The target was the histidine protein kinase SLN1 from saccharomyceta.

Target sequence: GPGDISHLRVLVAEDNLVNQEVISRMLKQEGITNLTMACNGAKAIDFVKESIENNENFDLIFMDVQMPEVDGLKATKMIRKNLQYNKPIIALTAFADESNVKECLNSGMSGFITKPISKTNIKKVLVEFLSN

Starting nanobody, numbered sequentially like the target: QVQLVESGGGLVQPGGSLRLSCVDSRSISSKYEKNWYRQAPGKERELVAALTKGGRTNYADSVKGRFTISRDNAKNTVYLQMRDLKPEDTAVYYCNLINYELGKFAPWGQGTQVTVSS

Structure prediction before any mutation:
């Protein structure tokens, strides 16, 4: 598995409170202790902006694609372009068909997990994107 | 970490040809889907061509019959051969790689500018 990840800063953008709790528990089970939850895309953007201003950048973002008003694709584009955030952003998507995956790529995502989220998916992301 | 470098762009007259190259600093695996995108001024970045893991090719309707995607795994290079270029093909061209098994994308490179004089 990954090395010691307890110090890493992780942001999760998810508008469903039950889903927030599920992914939070899975991340904590893997050893993540510094977790910020954003309830929508606009808040995710705000949190990233604040983290950069405070020199406390997130090391990893999980971004639900389908959120009302500011969806995950739009939020990712703004975070990449306007805030120059260059660390991993992982899409949480209900659909892994070619069209939806390529939209995630085009928005600036680093990768994707197909819902429903599992411990296996979470562990794979931590290993693949946070090695080193 | 994968780093992609696009090249081969330039200024060309309508009807002309260019071959774009995309080099991966690490070995390009046959397990990756290879893609070319382009972004014209004031427009969103759009998919132009794809070469799937199994070797199948897909093209945007606007470029079918004029563009060909290919690869040379020994050189870690993906190509986009562009023929019969039109002013509407003017854009910055980017390559990218998708590993569907790992759910992983290559980071975007700087791209290469193609300008077709009008």
């Amino acid at each position: 598995g990954p090395g010691d990840i307890s110090h890493l800063r992780v942001l999760v953008a998810e508008d469903n409170l039950v889903n927030q709790e599920v992914i939070s528990r899975m991340l904590k089970q893997e050893g993540i202790t510094n977790l910020t939850m954003a309830c929508n895309g606009a808040k995710a953007i705000d949190f990233v902006k604040e983290s950069i201003e405070n020199n406390e950048n997130f090391d990893l973002i999980f971004m639900d694609v389908q959120m009302p008003e500011v969806d995950g694709l739009k939020a990712t584009k703004m975070i990449r372009k306007n805030l120059q955030y260059n660390k991993p952003i992982i899409a949480l998507t209900a659909f892994a068909d070619e069209s939806n995956v390529k939209e995630c790529l085009n928005s600036g995502m680093s990768g994707f997990i197909t819902k429903p989220i599992s411990k296996t998916n979470i562990k794979k992301v931590l290993v693949e994107f946070l090695s080193n | 970490q994968v780093q992609l470098v696009e090249s081969g762009g330039g200024l060309v007259q309508p009807g002309g040809s260019l071959r774009l190259s995309c080099v991966d600093s690490r070995s390009i695996s046959s397990k990756y889907e290879k893609n070319w995108y382009r972004q014209a001024p004031g427009k969103e970045r759009e998919l132009v061509a794809a070469l799937t893991k199994g070797g199948r090719t897909n093209y945007a309707d606007s470029v079918k019959g004029r563009f060909t995607i290919s690869r040379d795994n020994a050189k870690n290079t993906v190509y986009l051969q562009m023929r019969d270029l039109k002013p509407e093909d003017t854009a910055v061209y980017y390559c990218n790689l998708i590993n569907y098994e790992l759910g992983k994308f290559a980071p975007w490179g700087q791209g290469t500018q193609v300008t077709v004089s009008s």

All structures and outcomes described here were computed, with designs judged at their predicted interfaces rather than by experiment.

## Mutant 1: position 96

It seemed that Asn96 to Lys, in CDR3, lowered predicted affinity. Both side chains lay against target Leu105, a hydrophobic neighbour that probably suited a charge poorly. In the framework, binder Arg45 lost its hydrogen bonds to target Asn106, while binder Tyr37 gained one. The starting design remained the template.

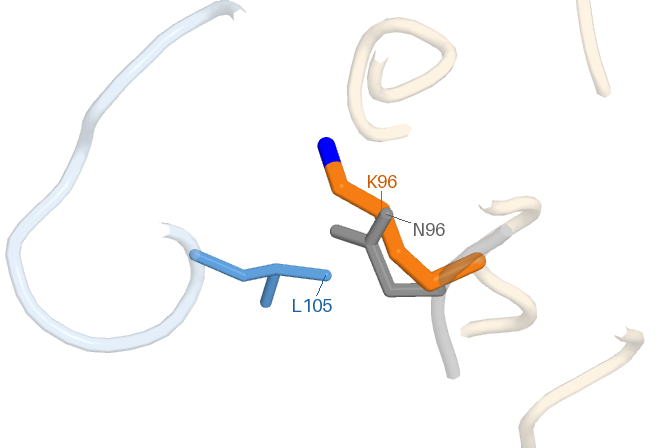
Asn96 to Lys beside target Leu105, with the old side chain in gray, the new in orange and target residues in blue. Each close-up shows one of several predicted models, with close polar atoms joined by dashes; only those that persist from model to model count as bonds in the text.

## Mutant 2: position 28

I judged Ile28 to Val, in CDR1, about neutral for predicted binding. Neither residue made lasting contact with the target, and the mutation was not kept.

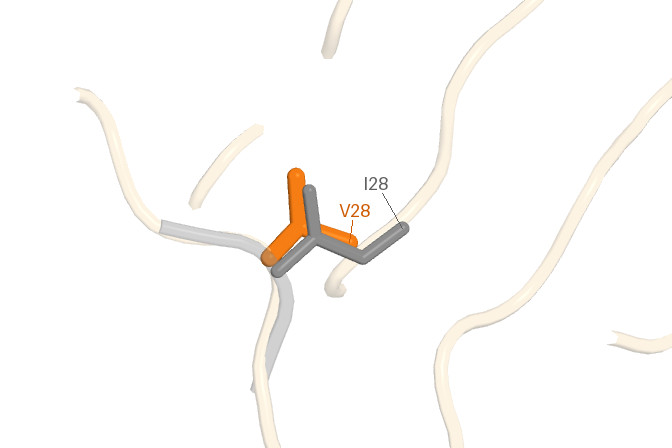
Ile28 to Val, with no target residue near enough to draw.

## Mutant 3: position 58

According to the prediction, the Asn58 to Thr mutant bound much like the template. This CDR2 residue gave up only a glancing contact with target Glu98, apparently a dispensable one. The template stood.

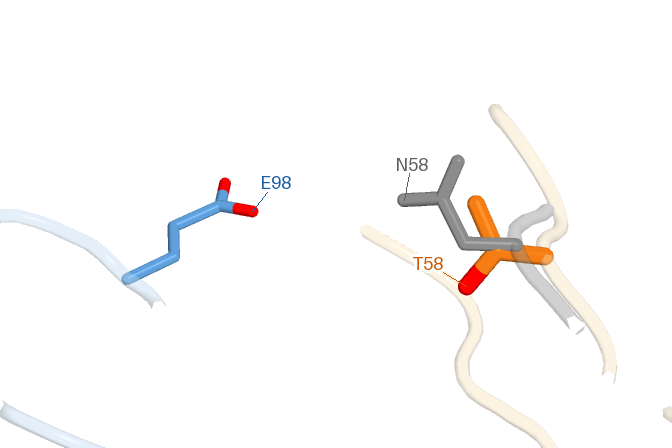
Asn58 to Thr near target Glu98.

## Mutant 4: position 105

Against the template, Phe105 to Gln lost heavily in predicted binding and was rejected. The CDR3 phenylalanine had nestled among target Val101, Cys104, Leu105 and Met109 through Phe112, its backbone hydrogen-bonded to that of Ser110. The mutant could not be placed reliably, suggesting that a polar amide was no substitute in this largely hydrophobic pocket.

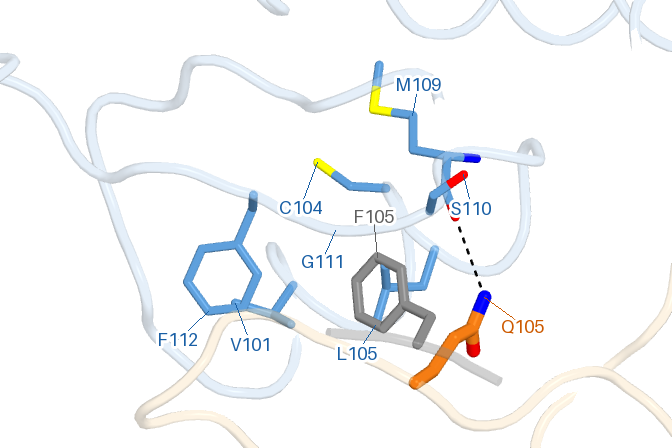
Phe105 to Gln among target Val101, Cys104, Leu105 and Phe112.

## Mutant 5: position 104

Lys104 to Arg, in CDR3, neither helped nor hurt computed binding appreciably. Arginine preserved the positive charge, the salt bridge to target Glu128 and the contact with target Phe129. Lysine was retained.

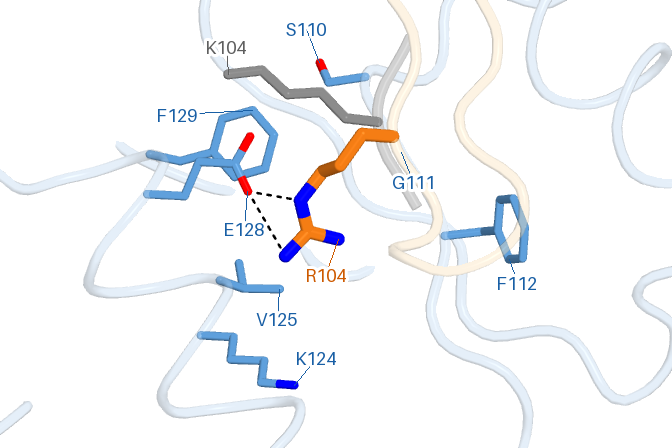
Lys104 to Arg near target Glu128 and Phe129.

## Mutant 6: positions 35, 104 and 105

Combining Asn35 to Trp, Lys104 to Tyr and Phe105 to Leu appeared to leave predicted affinity far lower. The original residues had respectively hydrogen-bonded to target Lys102, paired with target Glu128 and filled the pocket. No dependable complex emerged, so the loss could not be apportioned, and all three mutations were discarded.

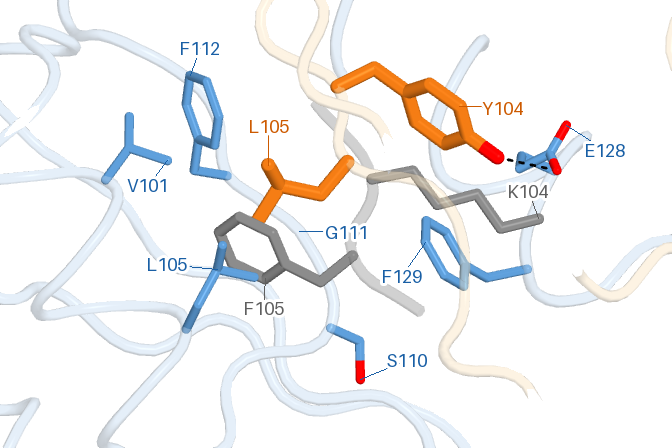
Phe105 to Leu and Lys104 to Tyr near target Val101, Phe112, Glu128 and Phe129.

## Mutant 7: position 97

I counted Leu97 to Gly, in CDR3, a winner for predicted binding, and it entered the template. Neither residue engaged the target steadily. Binder Leu102, however, came to rest against target Glu128, while binder Asn35 lost its hydrogen bond to target Lys102. Glycine may have let the loop settle differently.

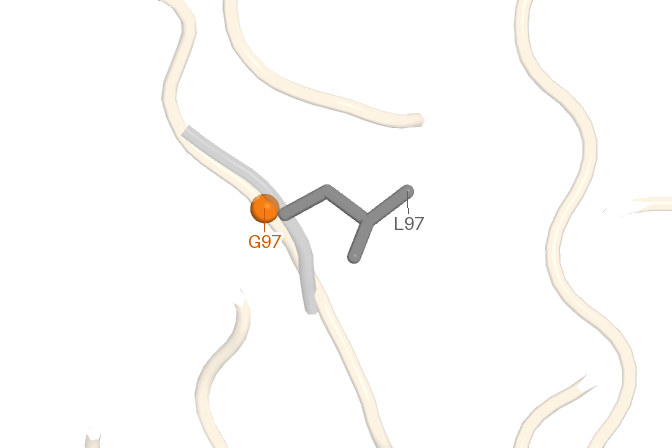
Leu97 to Gly, with no target residue within drawing range.

## Mutant 8: position 100

The Tyr100 to Trp mutant was predicted to bind about as well as the template. The larger CDR3 ring kept tyrosine's contact with target Val101 and also reached Glu98 and Phe112. This wider coverage brought no evident benefit, and the template was unchanged.

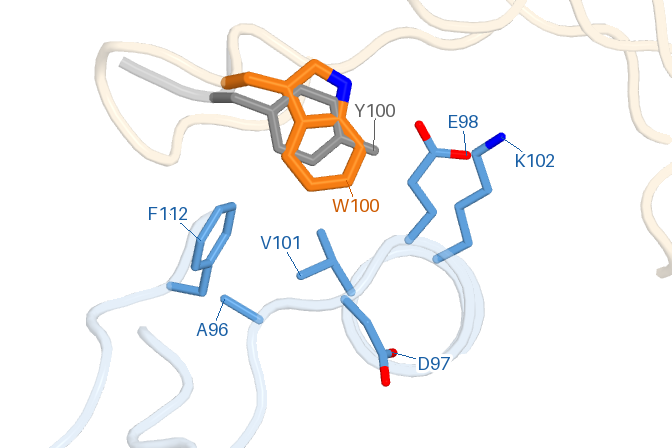
Tyr100 to Trp beside target Glu98, Val101 and Phe112.

## Mutant 9: positions 28, 56 and 104

Ile28 to Val, Arg56 to Ser and Lys104 to Ile together likely tied with the template in predicted binding, and were not adopted. Val28 stayed off the interface, CDR2 lost the salt bridge from Arg56 to target Glu98, and Ile104 traded polar bonds to target Glu128 for packing against Glu128 and Phe129. Neither salt bridge seemed essential, although opposing effects could have cancelled.

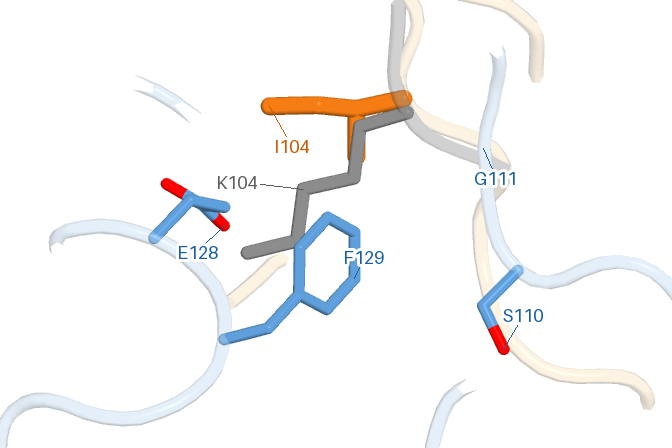
Lys104 to Ile near target Glu128 and Phe129.

## Mutant 10: position 105

Evaluated alone, Phe105 to Leu badly hurt computed binding and was dropped. Leucine kept the backbone bond and most pocket contacts but no longer reached target Val101, and binder Arg45 lost its hydrogen bonds to target Asn106. Hydrophobicity was apparently insufficient without the ring's size and shape.

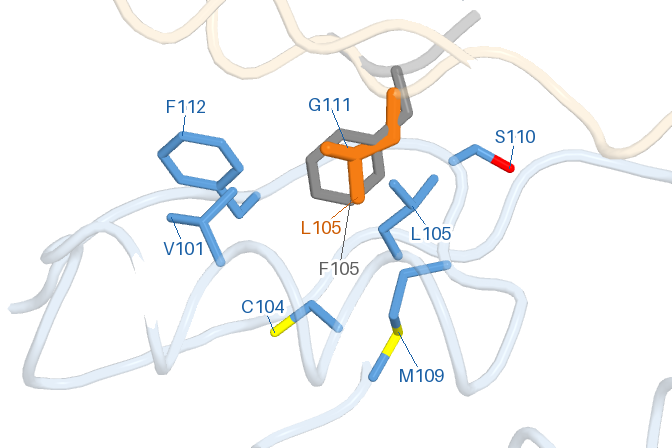
Phe105 to Leu among target Val101, Cys104, Leu105 and Phe112.

## Mutant 11: positions 50, 53 and 100

It seemed that Ala50 to Trp, Lys53 to Val and Tyr100 to Trp jointly raised predicted affinity, and all three joined the template. In CDR2, alanine had only grazed target Lys102, whereas Trp50 lay against both Lys102 and Glu98 and hydrogen-bonded to the latter. Position 53 remained out of contact, and Trp100 again spanned target Glu98, Val101 and Phe112. Since Trp100 alone had been neutral, Trp50 was a plausible contributor, though its effect was not isolated.

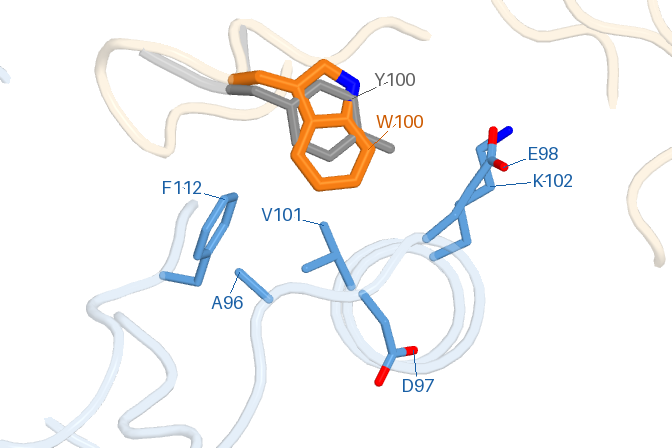
Tyr100 to Trp against target Glu98, Val101 and Phe112.

## Mutant 12: position 50

I rated Trp50 to Arg a loser for predicted binding, so tryptophan stayed. Arginine formed a salt bridge with target Glu98 but brought positive charge close to target Lys102 and gave up the ring's packing. These oppositely charged neighbours on one helix probably suited a broad, neutral side chain better.

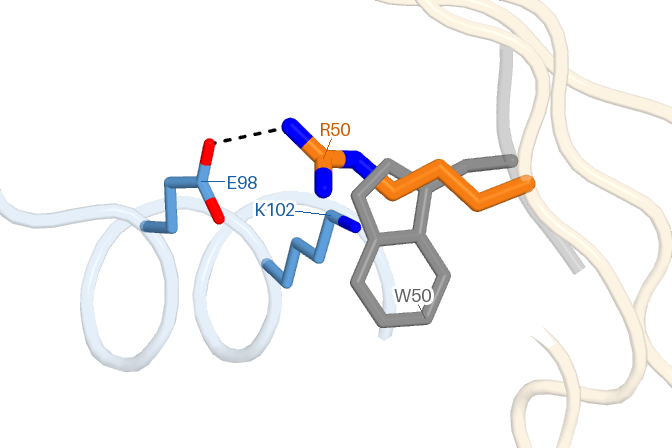
Trp50 to Arg beside target Glu98 and Lys102.

## Mutant 13: position 33

According to the prediction, the Glu33 to Val mutant bound far worse than the template, and it was set aside. The CDR1 glutamate had formed a salt bridge with target Lys102, despite lying near the like-charged Glu98. Valine held neither residue, and binder Trp50 lost its contacts with target Glu98. Both the missing charge and the local rearrangement may have mattered.

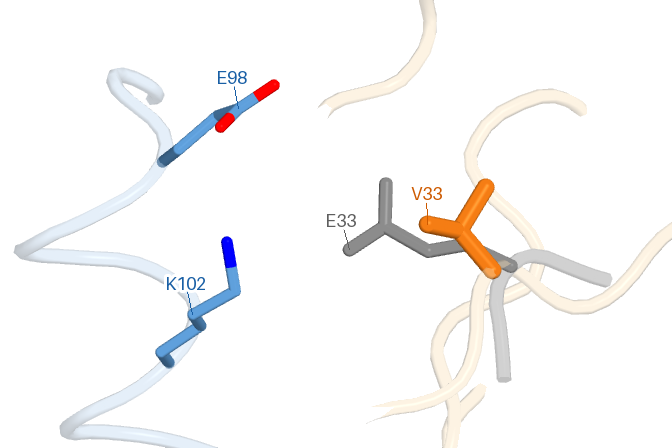
Glu33 to Val near target Glu98 and Lys102.

## Mutant 14: position 35

Against the template, Asn35 to Gly likely won on computed binding and was carried forward. The CDR1 asparagine had by then only brushed target Lys102 and Leu105, and glycine made no steady contact. Binder Glu33 lost its salt bridge, and Trp50 its hold on target Glu98. The contacts thus did not explain the gain, and they cast doubt on that bridge as the whole reason for favouring Glu33.

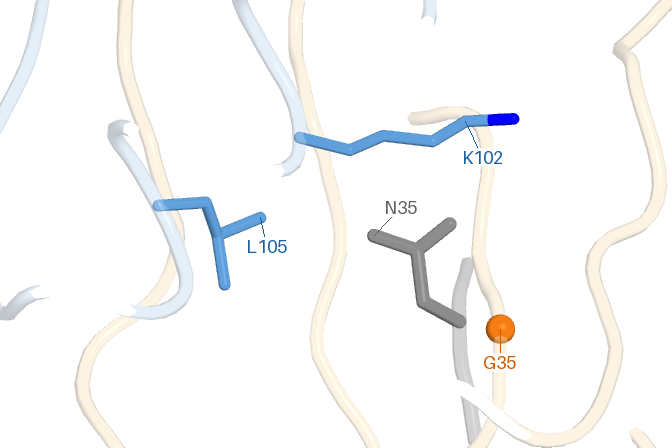
Asn35 to Gly near target Lys102 and Leu105.

## Mutant 15: positions 56, 97 and 103

Arg56 to Lys, Gly97 to Asn and Gly103 to Ser together severely hurt predicted binding, and none was kept. Lys56 did not maintain the salt bridge to target Glu98, and Asn97 lost glycine's faint contact with target Leu105. In CDR3, Ser103 lacked the backbone hydrogen bond from Gly103 to the target strand at Phe112, merely skimming Glu128. The loop may have needed glycine's conformational freedom, but no single mutation could be blamed.

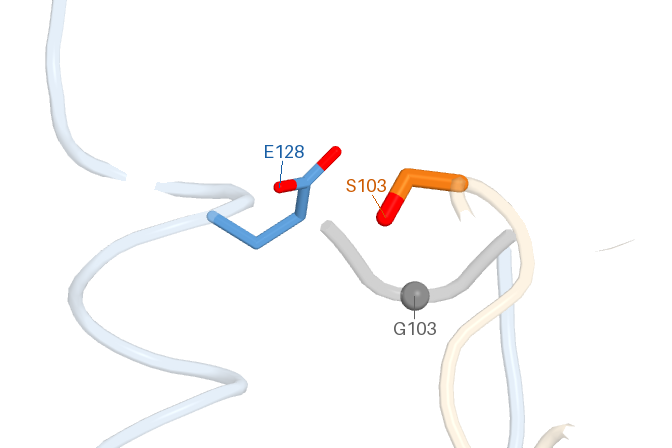
Gly103 to Ser near target Glu128, with the old binder laid onto the new pose.

## Mutant 16: position 105

Phe105 to Met appeared to lower predicted affinity, and the template was retained. Methionine preserved the backbone bond to target Ser110 but lost contact with Val101 and Phe112. Like leucine, it seemed to fill the pocket less completely than the aromatic ring.

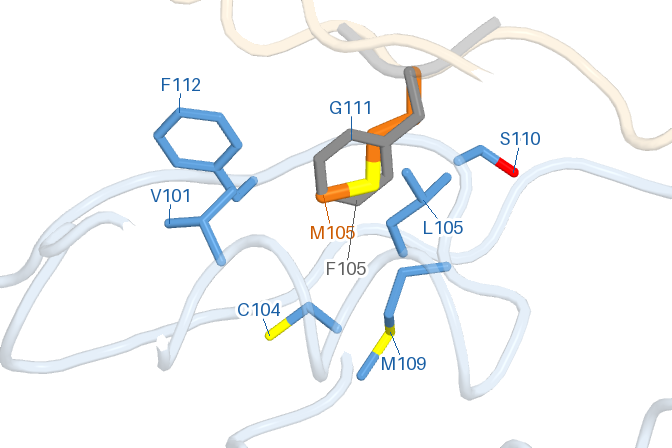
Phe105 to Met among target Val101, Cys104, Leu105 and Phe112.

## Mutant 17: positions 52, 100 and 105

I considered Thr52 to Ile, Trp100 to Tyr and Phe105 to Ala, taken together, a heavy loser for predicted binding. Ile52 in CDR2 made firmer contact with target Glu98, while Tyr100 no longer reached it. Ala105 kept its backbone bond but touched only target Leu105 and Ser110. Given the earlier substitutions, the emptied pocket was the likeliest cause, although it was not tested separately. The mutant was rejected.

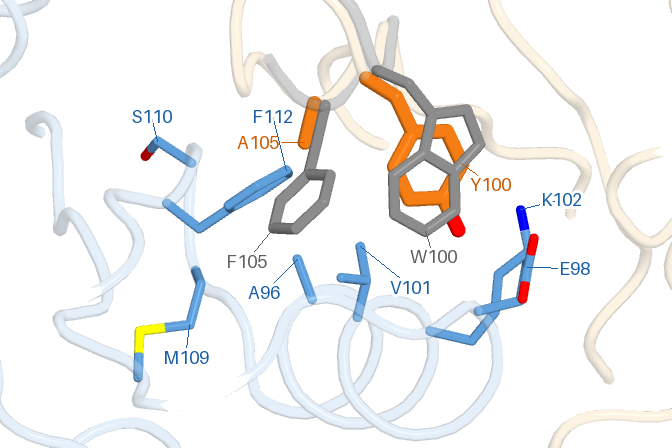
Phe105 to Ala and Trp100 to Tyr near target Glu98, Val101, Ser110 and Phe112.

## What the predictions favoured

The best design was mutant 14, which carried Asn35 to Gly, Ala50 to Trp, Lys53 to Val, Leu97 to Gly and Tyr100 to Trp. Its interface was modelled with confidence, and it was predicted to bind far better than the starting nanobody.

Final sequence: QVQLVESGGGLVQPGGSLRLSCVDSRSISSKYEKGWYRQAPGKERELVAWLTVGGRTNYADSVKGRFTISRDNAKNTVYLQMRDLKPEDTAVYYCNGINWELGKFAPWGQGTQVTVSS

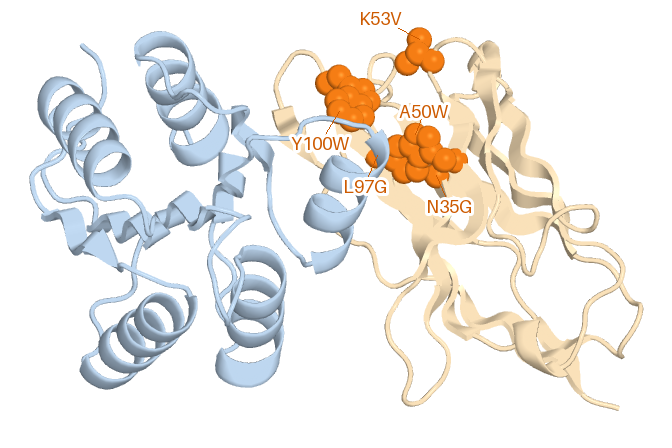
The final complex, with the target in pale blue, the binder in pale orange and side chains differing from the start as orange spheres.

Above all, the predictions favoured phenylalanine at binder position 105, filling the pocket between the target's Val101 to Leu105 helical segment and the strand at Phe112. Backbone bonds from binder Phe105 and Gly103 to target Ser110 and Phe112 flanked this anchor. Binder Tyr37, Asn96, Ile98 and Trp108 covered target Leu105, and binder Arg45 bonded to target Asn106.

Near target Glu98 and Lys102, the preferred binder residues were a neutral aromatic at position 50 and glutamate at 33. Glycine was favoured at 35 and 97, though it offered little direct contact. Position 100 accepted tyrosine or tryptophan, and 104 accepted either lysine or arginine and perhaps a hydrophobic residue. The predictions argued against polar or non-aromatic replacements for binder Phe105, positive charge at 50 or 96, valine at 33 and, more tentatively, any disturbance of the CDR3 glycines.